A helical minibinder against a Bacteroidota DUF4294 domain-containing protein

The surface that the binder covered was rich in lysine and arginine. A target helix ran through its middle, with strands on one side and a second helical segment and its adjoining loop on the other. The target was a DUF4294 domain-containing protein from Bacteroidota, and the binder a 93-residue miniprotein that met it mainly through two helices.

Target sequence: MKRIIIFTLVSLLSYALLPAQEKVQFTFRSHLNDEEYKKPYDQSMGSSILGTEVARKMYIVRNTFTYVEEPTPTSPTPKTIIRKPRIYNSVKKLVSYYEKMAKKGLMPVEQAAANATLVLDKAYSAFYGNSDNFEQFLKSAKKPEQIEEAFKAVILE

Starting binder sequence: SVEEVEELLYELEDALLDAIEATDDRDLRYALEQMNDEVLDAIIEVYSNDDDEDKVDEYYKEYVELVKKIVEIMLYFGQPDLAIEFLKKVLSQ

Structure prediction before any mutation:
Amino acid sequence: MKRIIIFTLVSLLSYALLPAQEKVQFTFRSHLNDEEYKKPYDQSMGSSILGTEVARKMYIVRNTFTYVEEPTPTSPTPKTIIRKPRIYNSVKKLVSYYEKMAKKGLMPVEQAAANATLVLDKAYSAFYGNSDNFEQFLKSAKKPEQIEEAFKAVILE
Amino acid sequence: SVEEVEELLYELEDALLDAIEATDDRDLRYALEQMNDEVLDAIIEVYSNDDDEDKVDEYYKEYVELVKKIVEIMLYFGQPDLAIEFLKKVLSQ
């Protein structure tokens, strides 16, 4: 099948480019010691099958990436705006992926929680950094596995 | 297949995010950001049931409805050029 051959050639080309992608690195100042990021769990922060630490960090990350605009006469309802939506969407998808994997027993809960925590830690710090290159890279990272690779390339200093 | 619908939803998400980044209208951006939540919910739903091919028709219907809603929002705000660019990205598959 000619389309199978073309698909195979495209796949081989993509595979040959993987080493170059593995060299891509995104460095952000660590914000893990921020008082806001270290706030203890509160039941109002919600829950997660991955535990209270993930729920706590998800709550903080959500509040960091969202902005509520005050009402105006022409727009009387408060509006929630997502800042850096390519990072935020990638975090939501990847954490939901880990929750699904744990719920279905396809990944140990402890591993899923550790993976989610790492993603949330890196996203929180990336919010405060110059993330333009990382956001551009995330345009090509649509599936959870690709998003995982993108977050692996993030280094906190 | 479920895999095919999943890919359509990922492309829809990307096209929607490009549209959100391109608009200067706060009210349009807010409406599109609400649709972003709906698209994400659809992606997570499809992924959560990725072994159930009996639901593929329901997922395709949901995908089509999301595309229609987004275009209708853009046209309501008087943004036909944005709607055309959005559809070009979505239909390029």

None of these binders was made or assayed, so all structures and binding effects are computed predictions.

In the starting model, the binder's first helix faced target Arg86, Asn89, Lys93, Lys142 and Lys143. Its second helix ran from the strand residues Glu69, Lys79 and Ile81 along the central target helix toward Lys100 and Lys104. Each mutant was built on the current lead, initially the starting design, and compared with it. Mutations always refer to binder residues.

1. Glu13Asp shortened an acidic side chain in the first helix. The glutamate had hydrogen-bonded to target Asn89, and had both packed against target Lys93 and formed a salt bridge with it. Incorporating the mutation was predicted to reduce affinity, and it was not kept. Aspartate preserved the polar interactions but lost the packing on Lys93, while binder Tyr10 and Glu33 also lost packing contacts. The extra methylene of glutamate probably let the carboxylate reach its partners more comfortably, and glutamate is generally the better helix former.

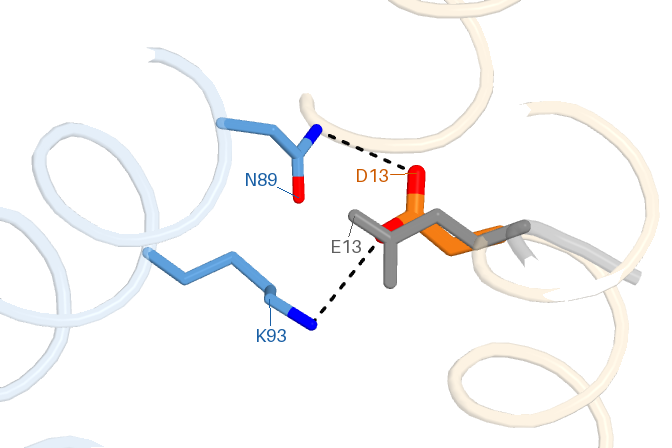
Glu13Asp beside target Asn89 and Lys93, with the old side chain in gray, the new one in orange and target residues in blue. Only one of the repeated predictions is pictured each time, with dashes for its possible hydrogen bonds; the text goes by what most predictions agree on, which may be fewer bonds.

2. Ile43Met placed a longer, unbranched side chain in the second helix, where isoleucine had only grazed target Lys93. Once it was introduced, the design became a weaker predicted binder, and the lead stood. Methionine did pack against Lys93, and binder Glu7 gained a salt bridge to target Lys142, so the contacts did not explain the loss.

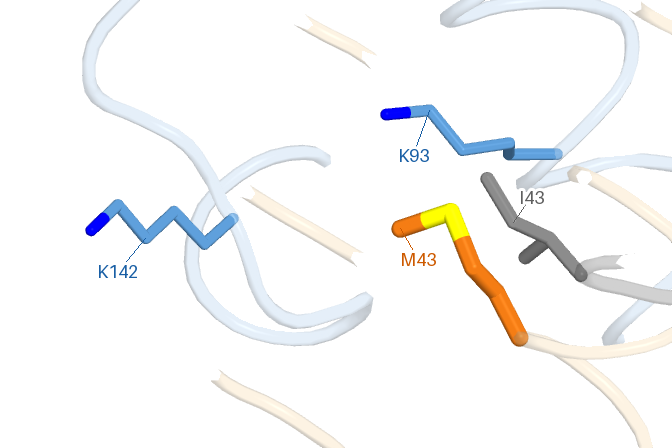
Ile43Met with target Lys93 and Lys142.

3. Leu40Met and Ser48Asp both lay in the second helix. Leu40 had rested against target Asn89, Lys92 and Lys93, and Ser48 had made a backbone hydrogen bond to target Lys104. With this pair, the modelled complex seemed about as tightly bound as before, and neither was adopted. In a shifted pose, Met40 retained the partners of leucine, whereas Asp48 lost the hydrogen bond and merely brushed target Lys100. Methionine appeared able to do the same nonpolar job, but the added acid found no salt bridge despite the nearby lysines.

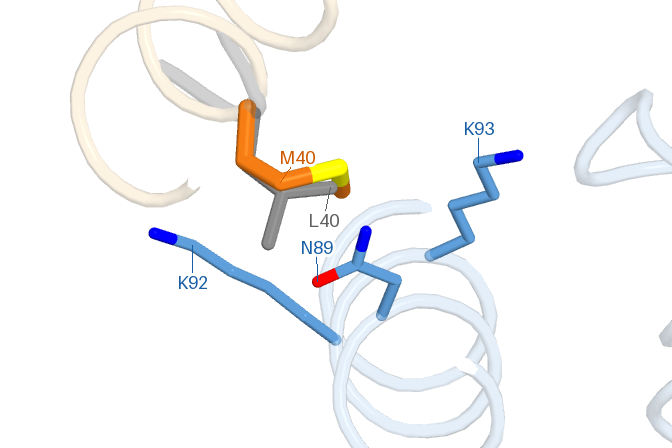
Leu40Met with target Asn89, Lys92 and Lys93, the old binder superposed on the new pose.

4. Tyr47His and Asp50Thr altered the end of the second helix and the following loop. Tyr47 had packed on target Tyr97 and made a backbone hydrogen bond to Lys100, while Asp50 had paired with target Lys100 and Lys104. The predicted call was little change in binding, so the lead stayed. His47 lay against target Tyr97 and Pro144 and hydrogen-bonded to Glu145, but Thr50 made no lasting contact. Gains at one position may have offset the lost salt bridges at the other.

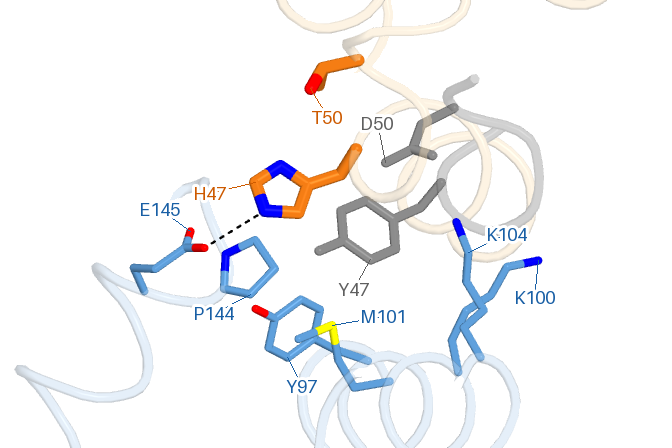
Tyr47His and Asp50Thr near target Tyr97, Lys100, Lys104, Pro144 and Glu145.

5. Tyr10Glu replaced a first-helix ring that had lain against target Lys142 and Lys143. This substitution was expected to lower affinity and was dropped. Glu10 still packed on Lys142 and formed a salt bridge with Lys143, as did binder Glu6, but the packing on Lys143 was gone. Lysine offers a hydrocarbon stem as well as a charge, and covering that stem was probably worth more here than further exposed ion pairs.

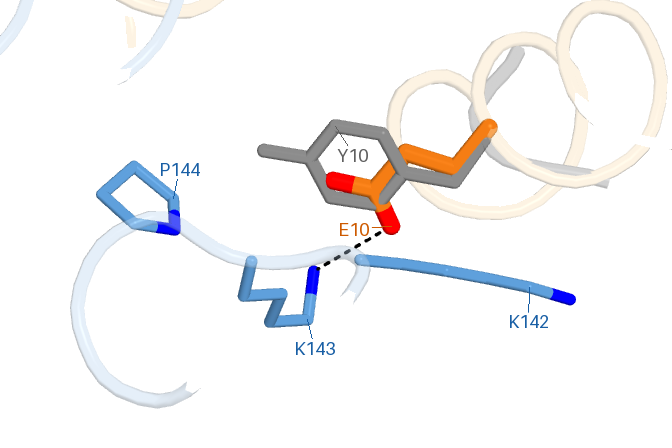
Tyr10Glu with target Lys142, Lys143 and Pro144.

6. Glu21Lys reversed a first-helix charge that had paired with target Arg86, and Asp27Leu removed a second-helix charge that had paired with target Lys79. Once both were in place, the design became a much weaker binder in the prediction, and they were discarded. The pose moved, Lys21 found no stable partner and Leu27 hardly reached Lys79. Losing these salt bridges while bringing a positive charge toward arginine was a plausible cause, although the two mutations could not be judged separately.

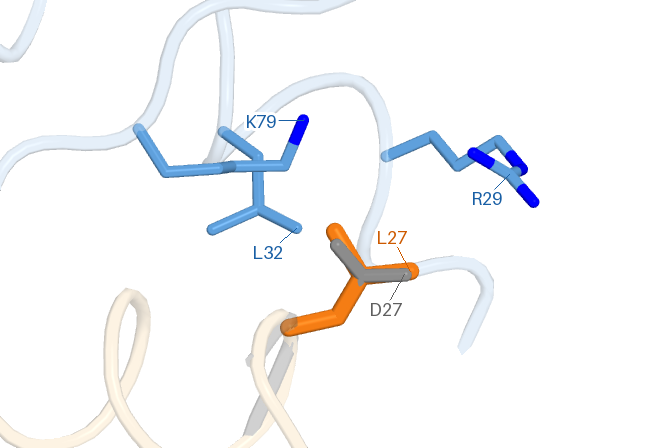
Asp27Leu with target Arg29, Leu32 and Lys79, the old binder superposed on the new pose.

7. Glu13Gln and Leu40Val changed two residues facing the central target helix. Glu13 had engaged target Asn89 and Lys93, and Leu40 had covered those residues and Lys92. With these mutations, the computed complex seemed far more loosely bound, and the lead was retained. The mutant could not be placed reliably on the target, so there were no new contacts to read. Glutamine cannot form a salt bridge, and valine is shorter and less suited to a helix than leucine; either or both could have mattered.

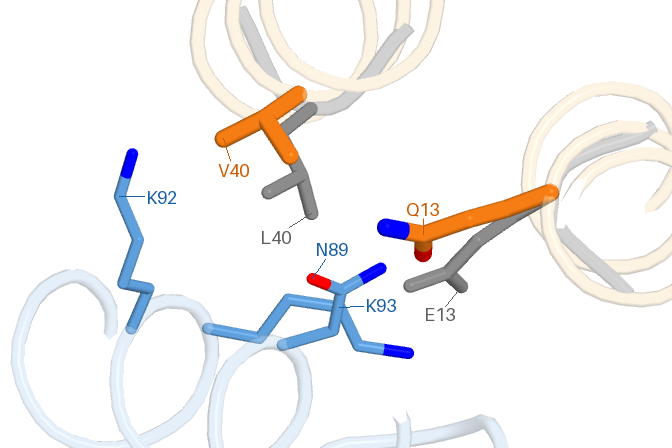
Leu40Val and Glu13Gln with target Asn89, Lys92 and Lys93, the mutant superposed on the earlier design's pose.

8. Glu13Met again changed the partner of target Asn89 and Lys93. It came with Glu33Lys in the second helix, where glutamate had packed on target Ile81 and hydrogen-bonded to the backbone of Ile82. The prediction was for sharply reduced binding, and neither was carried forward. No trustworthy binding arrangement emerged. The pair removed two carboxylates and added a cation opposite an already basic surface, which probably undermined the electrostatic match.

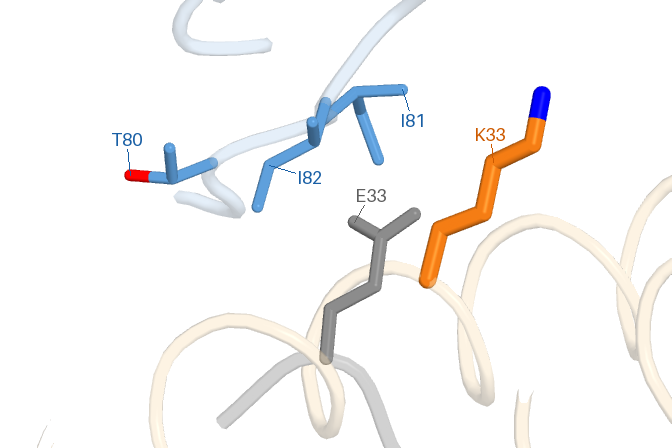
Glu33Lys with target Thr80, Ile81 and Ile82.

9. Glu11Lys reversed the charge of a first-helix residue that had formed a salt bridge with target Lys142. Incorporating it left predicted affinity essentially unaltered, and the lead did not change. Lys11 had no persistent contact with the target. The original ion pair presumably contributed little, perhaps because the lysines could turn away from each other into solvent.

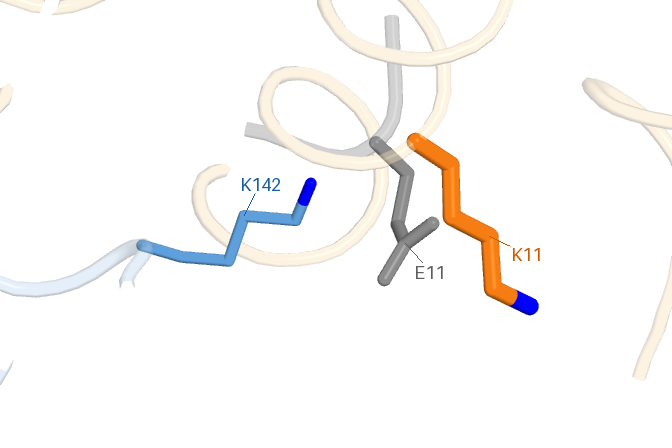
Glu11Lys with target Lys142.

10. Glu7Asp shortened the first-helix acid paired with target Lys143. Glu33Leu replaced the second-helix acid that had contacted target Ile81 and the Ile82 backbone. Once these were introduced, the design became a tighter predicted binder and took over as the current lead. Asp7 kept the salt bridge, while Leu33 gave up the hydrogen bond and packed against both Ile81 and Pro85. The pose shifted, bringing binder Tyr30 onto Ile81 as well. Leucine seemed a natural match for this nonpolar patch, but neither mutation was examined alone, so the credit belonged to the pair.

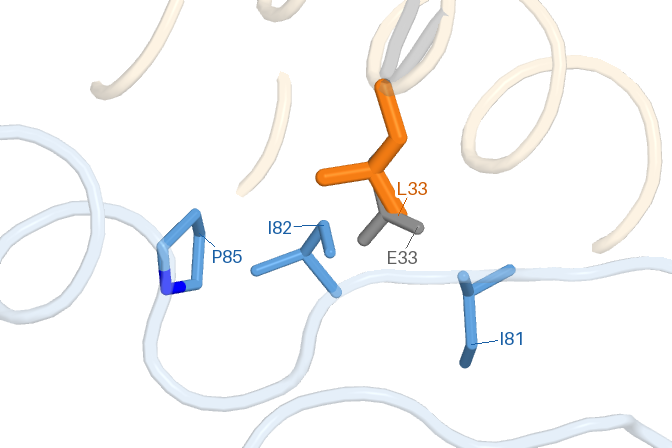
Glu33Leu with target Ile81, Ile82 and Pro85, the old binder superposed on the new pose.

11. Tyr47Met was made on the lead carrying Asp7 and Leu33. In that model, Tyr47 had packed against target Tyr97 and Pro144 and made its backbone hydrogen bond to Lys100. With methionine, the modelled complex seemed more tightly bound, and this mutant became the current lead. The pose adjusted and the hydrogen bond disappeared, but Met47 reached target Lys93 and Ser96 in addition to Tyr97 and Pro144. A flexible nonpolar chain probably fitted among these residues better than a rigid ring.

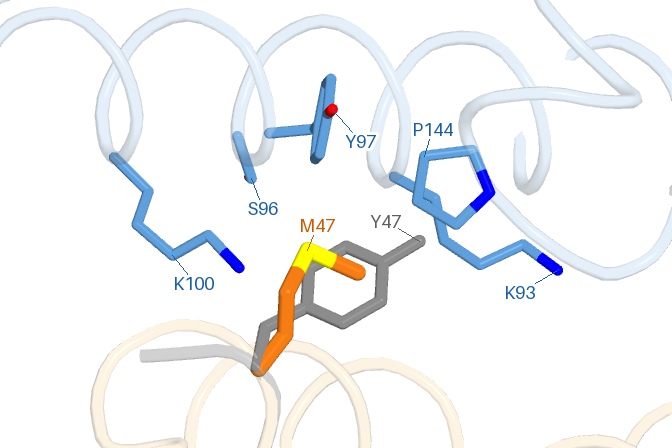
Tyr47Met with target Lys93, Ser96, Tyr97, Lys100 and Pro144.

12. Glu13Asp was next combined with Asp50Glu. In the current lead, Glu13 had bonded to target Asn89 and Lys93, and the loop residue Asp50 had bridged target Lys100 and Lys104. The predicted call was a large reduction in binding, and both were set aside. Asp13 kept its polar partners, but Glu50 held only Lys100. The pose shifted, and binder Leu33, Ile43 and Ile44 lost packing on target Ile81, Lys93 and Lys92, respectively, although other contacts formed. Both mutations conserved charge, which suggested that side-chain length mattered at one or both sites.

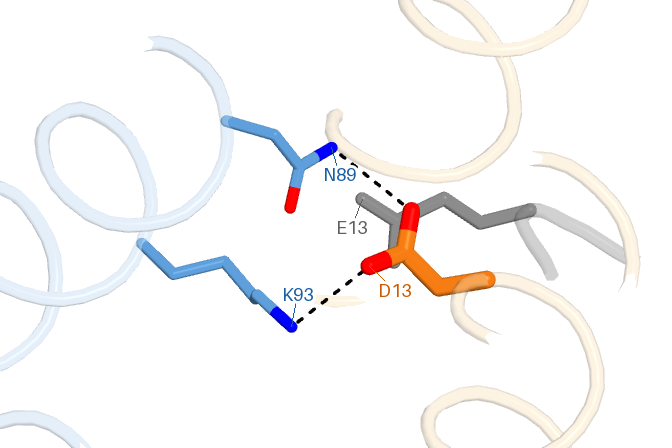
Glu13Asp with target Asn89 and Lys93.

13. Tyr10Trp enlarged the first-helix ring, which in the current lead had packed on target Lys93 and Lys143. Incorporating it was predicted to reduce affinity greatly, so tyrosine stayed. Trp10 lay against target Lys143 and Pro144 in an altered pose. Binder Glu13 lost its hydrogen bond to Asn89, and binder Leu17 came away from Pro85 and Arg86. The larger indole probably displaced the first helix, a cost that new contacts with target Lys100 did not repay.

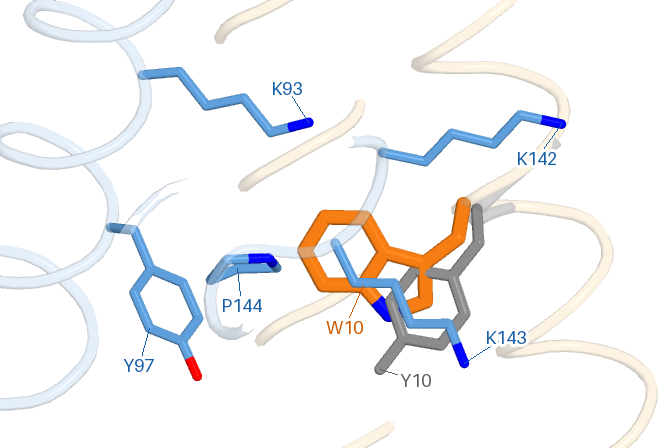
Tyr10Trp with target Lys93, Tyr97, Lys142, Lys143 and Pro144, the old binder superposed on the new pose.

14. Glu13Asp, at the contact with target Asn89 and Lys93, was paired with Asp52Asn, at a loop position that had no regular target partner. Once the pair was introduced, the design became a weaker computed binder, and it was not kept. Asn52 likewise made no lasting contact. Asp13 retained its polar bonds, but the surrounding packing rearranged as in mutant 12. Together with mutant 1, this pointed to the shorter residue 13 as the likely cause, without excluding an effect of the lost loop charge.

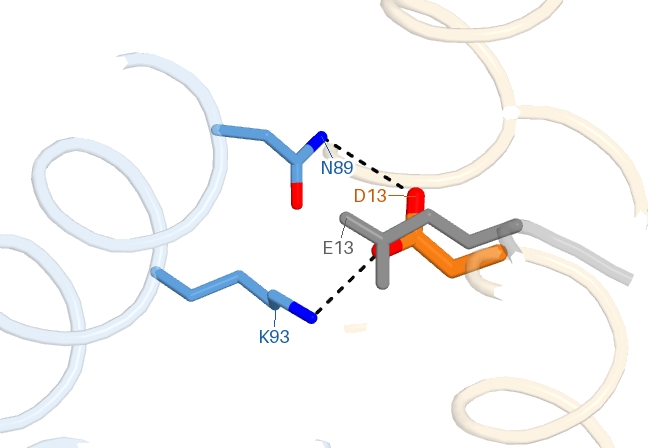
Glu13Asp shown against target Asn89 and Lys93.

15. Glu13Arg and Leu17Phe changed neighboring turns of the first helix. Glu13 had held target Asn89 and Lys93, and Leu17 had packed on target Pro85 and Arg86. With both mutations, the predicted complex seemed much more loosely bound, and the lead was unchanged. The binder's position was too uncertain to assign contacts. Arginine would be expected to repel Lys93, and phenylalanine might have crowded the target helix, but their shares could not be separated.

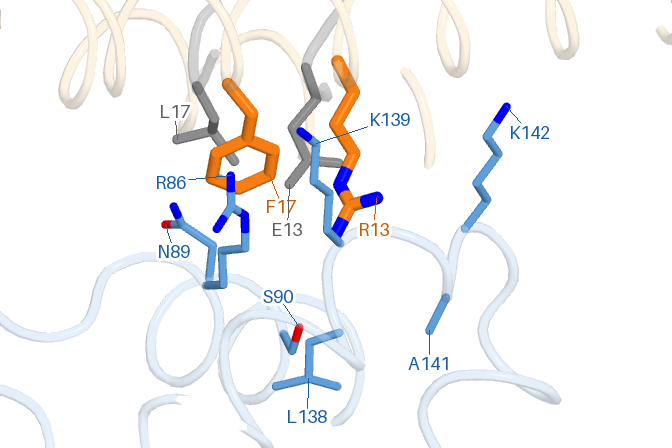
Leu17Phe and Glu13Arg amid target Arg86, Asn89, Leu138, Lys139 and Lys142.

The best design overall was mutant 11, carrying Glu7Asp, Glu33Leu and Tyr47Met. It was predicted to bind far better than the starting design, and its interface was modelled with confidence.

Final binder sequence: SVEEVEDLLYELEDALLDAIEATDDRDLRYALLQMNDEVLDAIIEVMSNDDDEDKVDEYYKEYVELVKKIVEIMLYFGQPDLAIEFLKKVLSQ

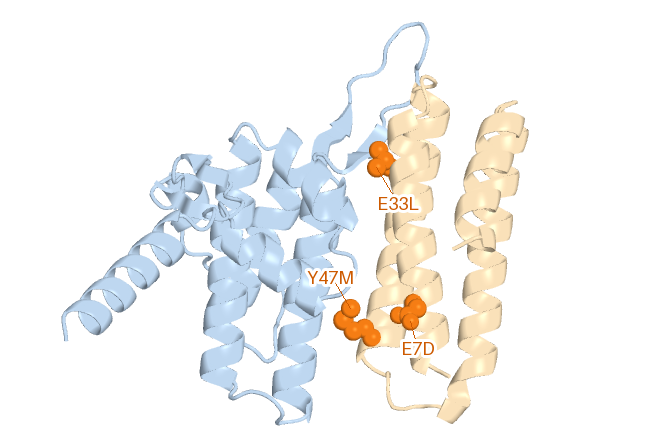
The final complex, with the target in pale blue, the binder in pale orange and the side chains that differ from the start as orange spheres.

For this target, the predictions favored an acidic binder face with well-fitted nonpolar side chains. Binder position 13 was best served by glutamate, reaching target Asn89 and Lys93; every mutant that replaced it fared worse, although only aspartate was tried alone. Position 10 preferred tyrosine to glutamate or tryptophan. Position 47 favored methionine, lodged among target Lys93, Ser96, Tyr97 and Pro144, and leucine at 33, introduced together with Asp7, covered target Ile81 and Pro85. Leu17, Leu40, Ile43 and Ile44 completed the packing along the central target helix. Around them, binder Asp14, Asp18 and Glu21 paired with target Arg86, Asp7 with Lys143, and Asp50 with Lys100 and Lys104, while the charge at position 11 appeared dispensable.

The models argued against shortening or neutralizing residue 13, enlarging residue 10 and putting methionine at 43. Combinations that placed positive charge at 13, 21 or 33 also fared poorly. An extra contact or salt bridge was not enough in itself, and the predictions favored side chains that matched the shape of their site as well as its charge.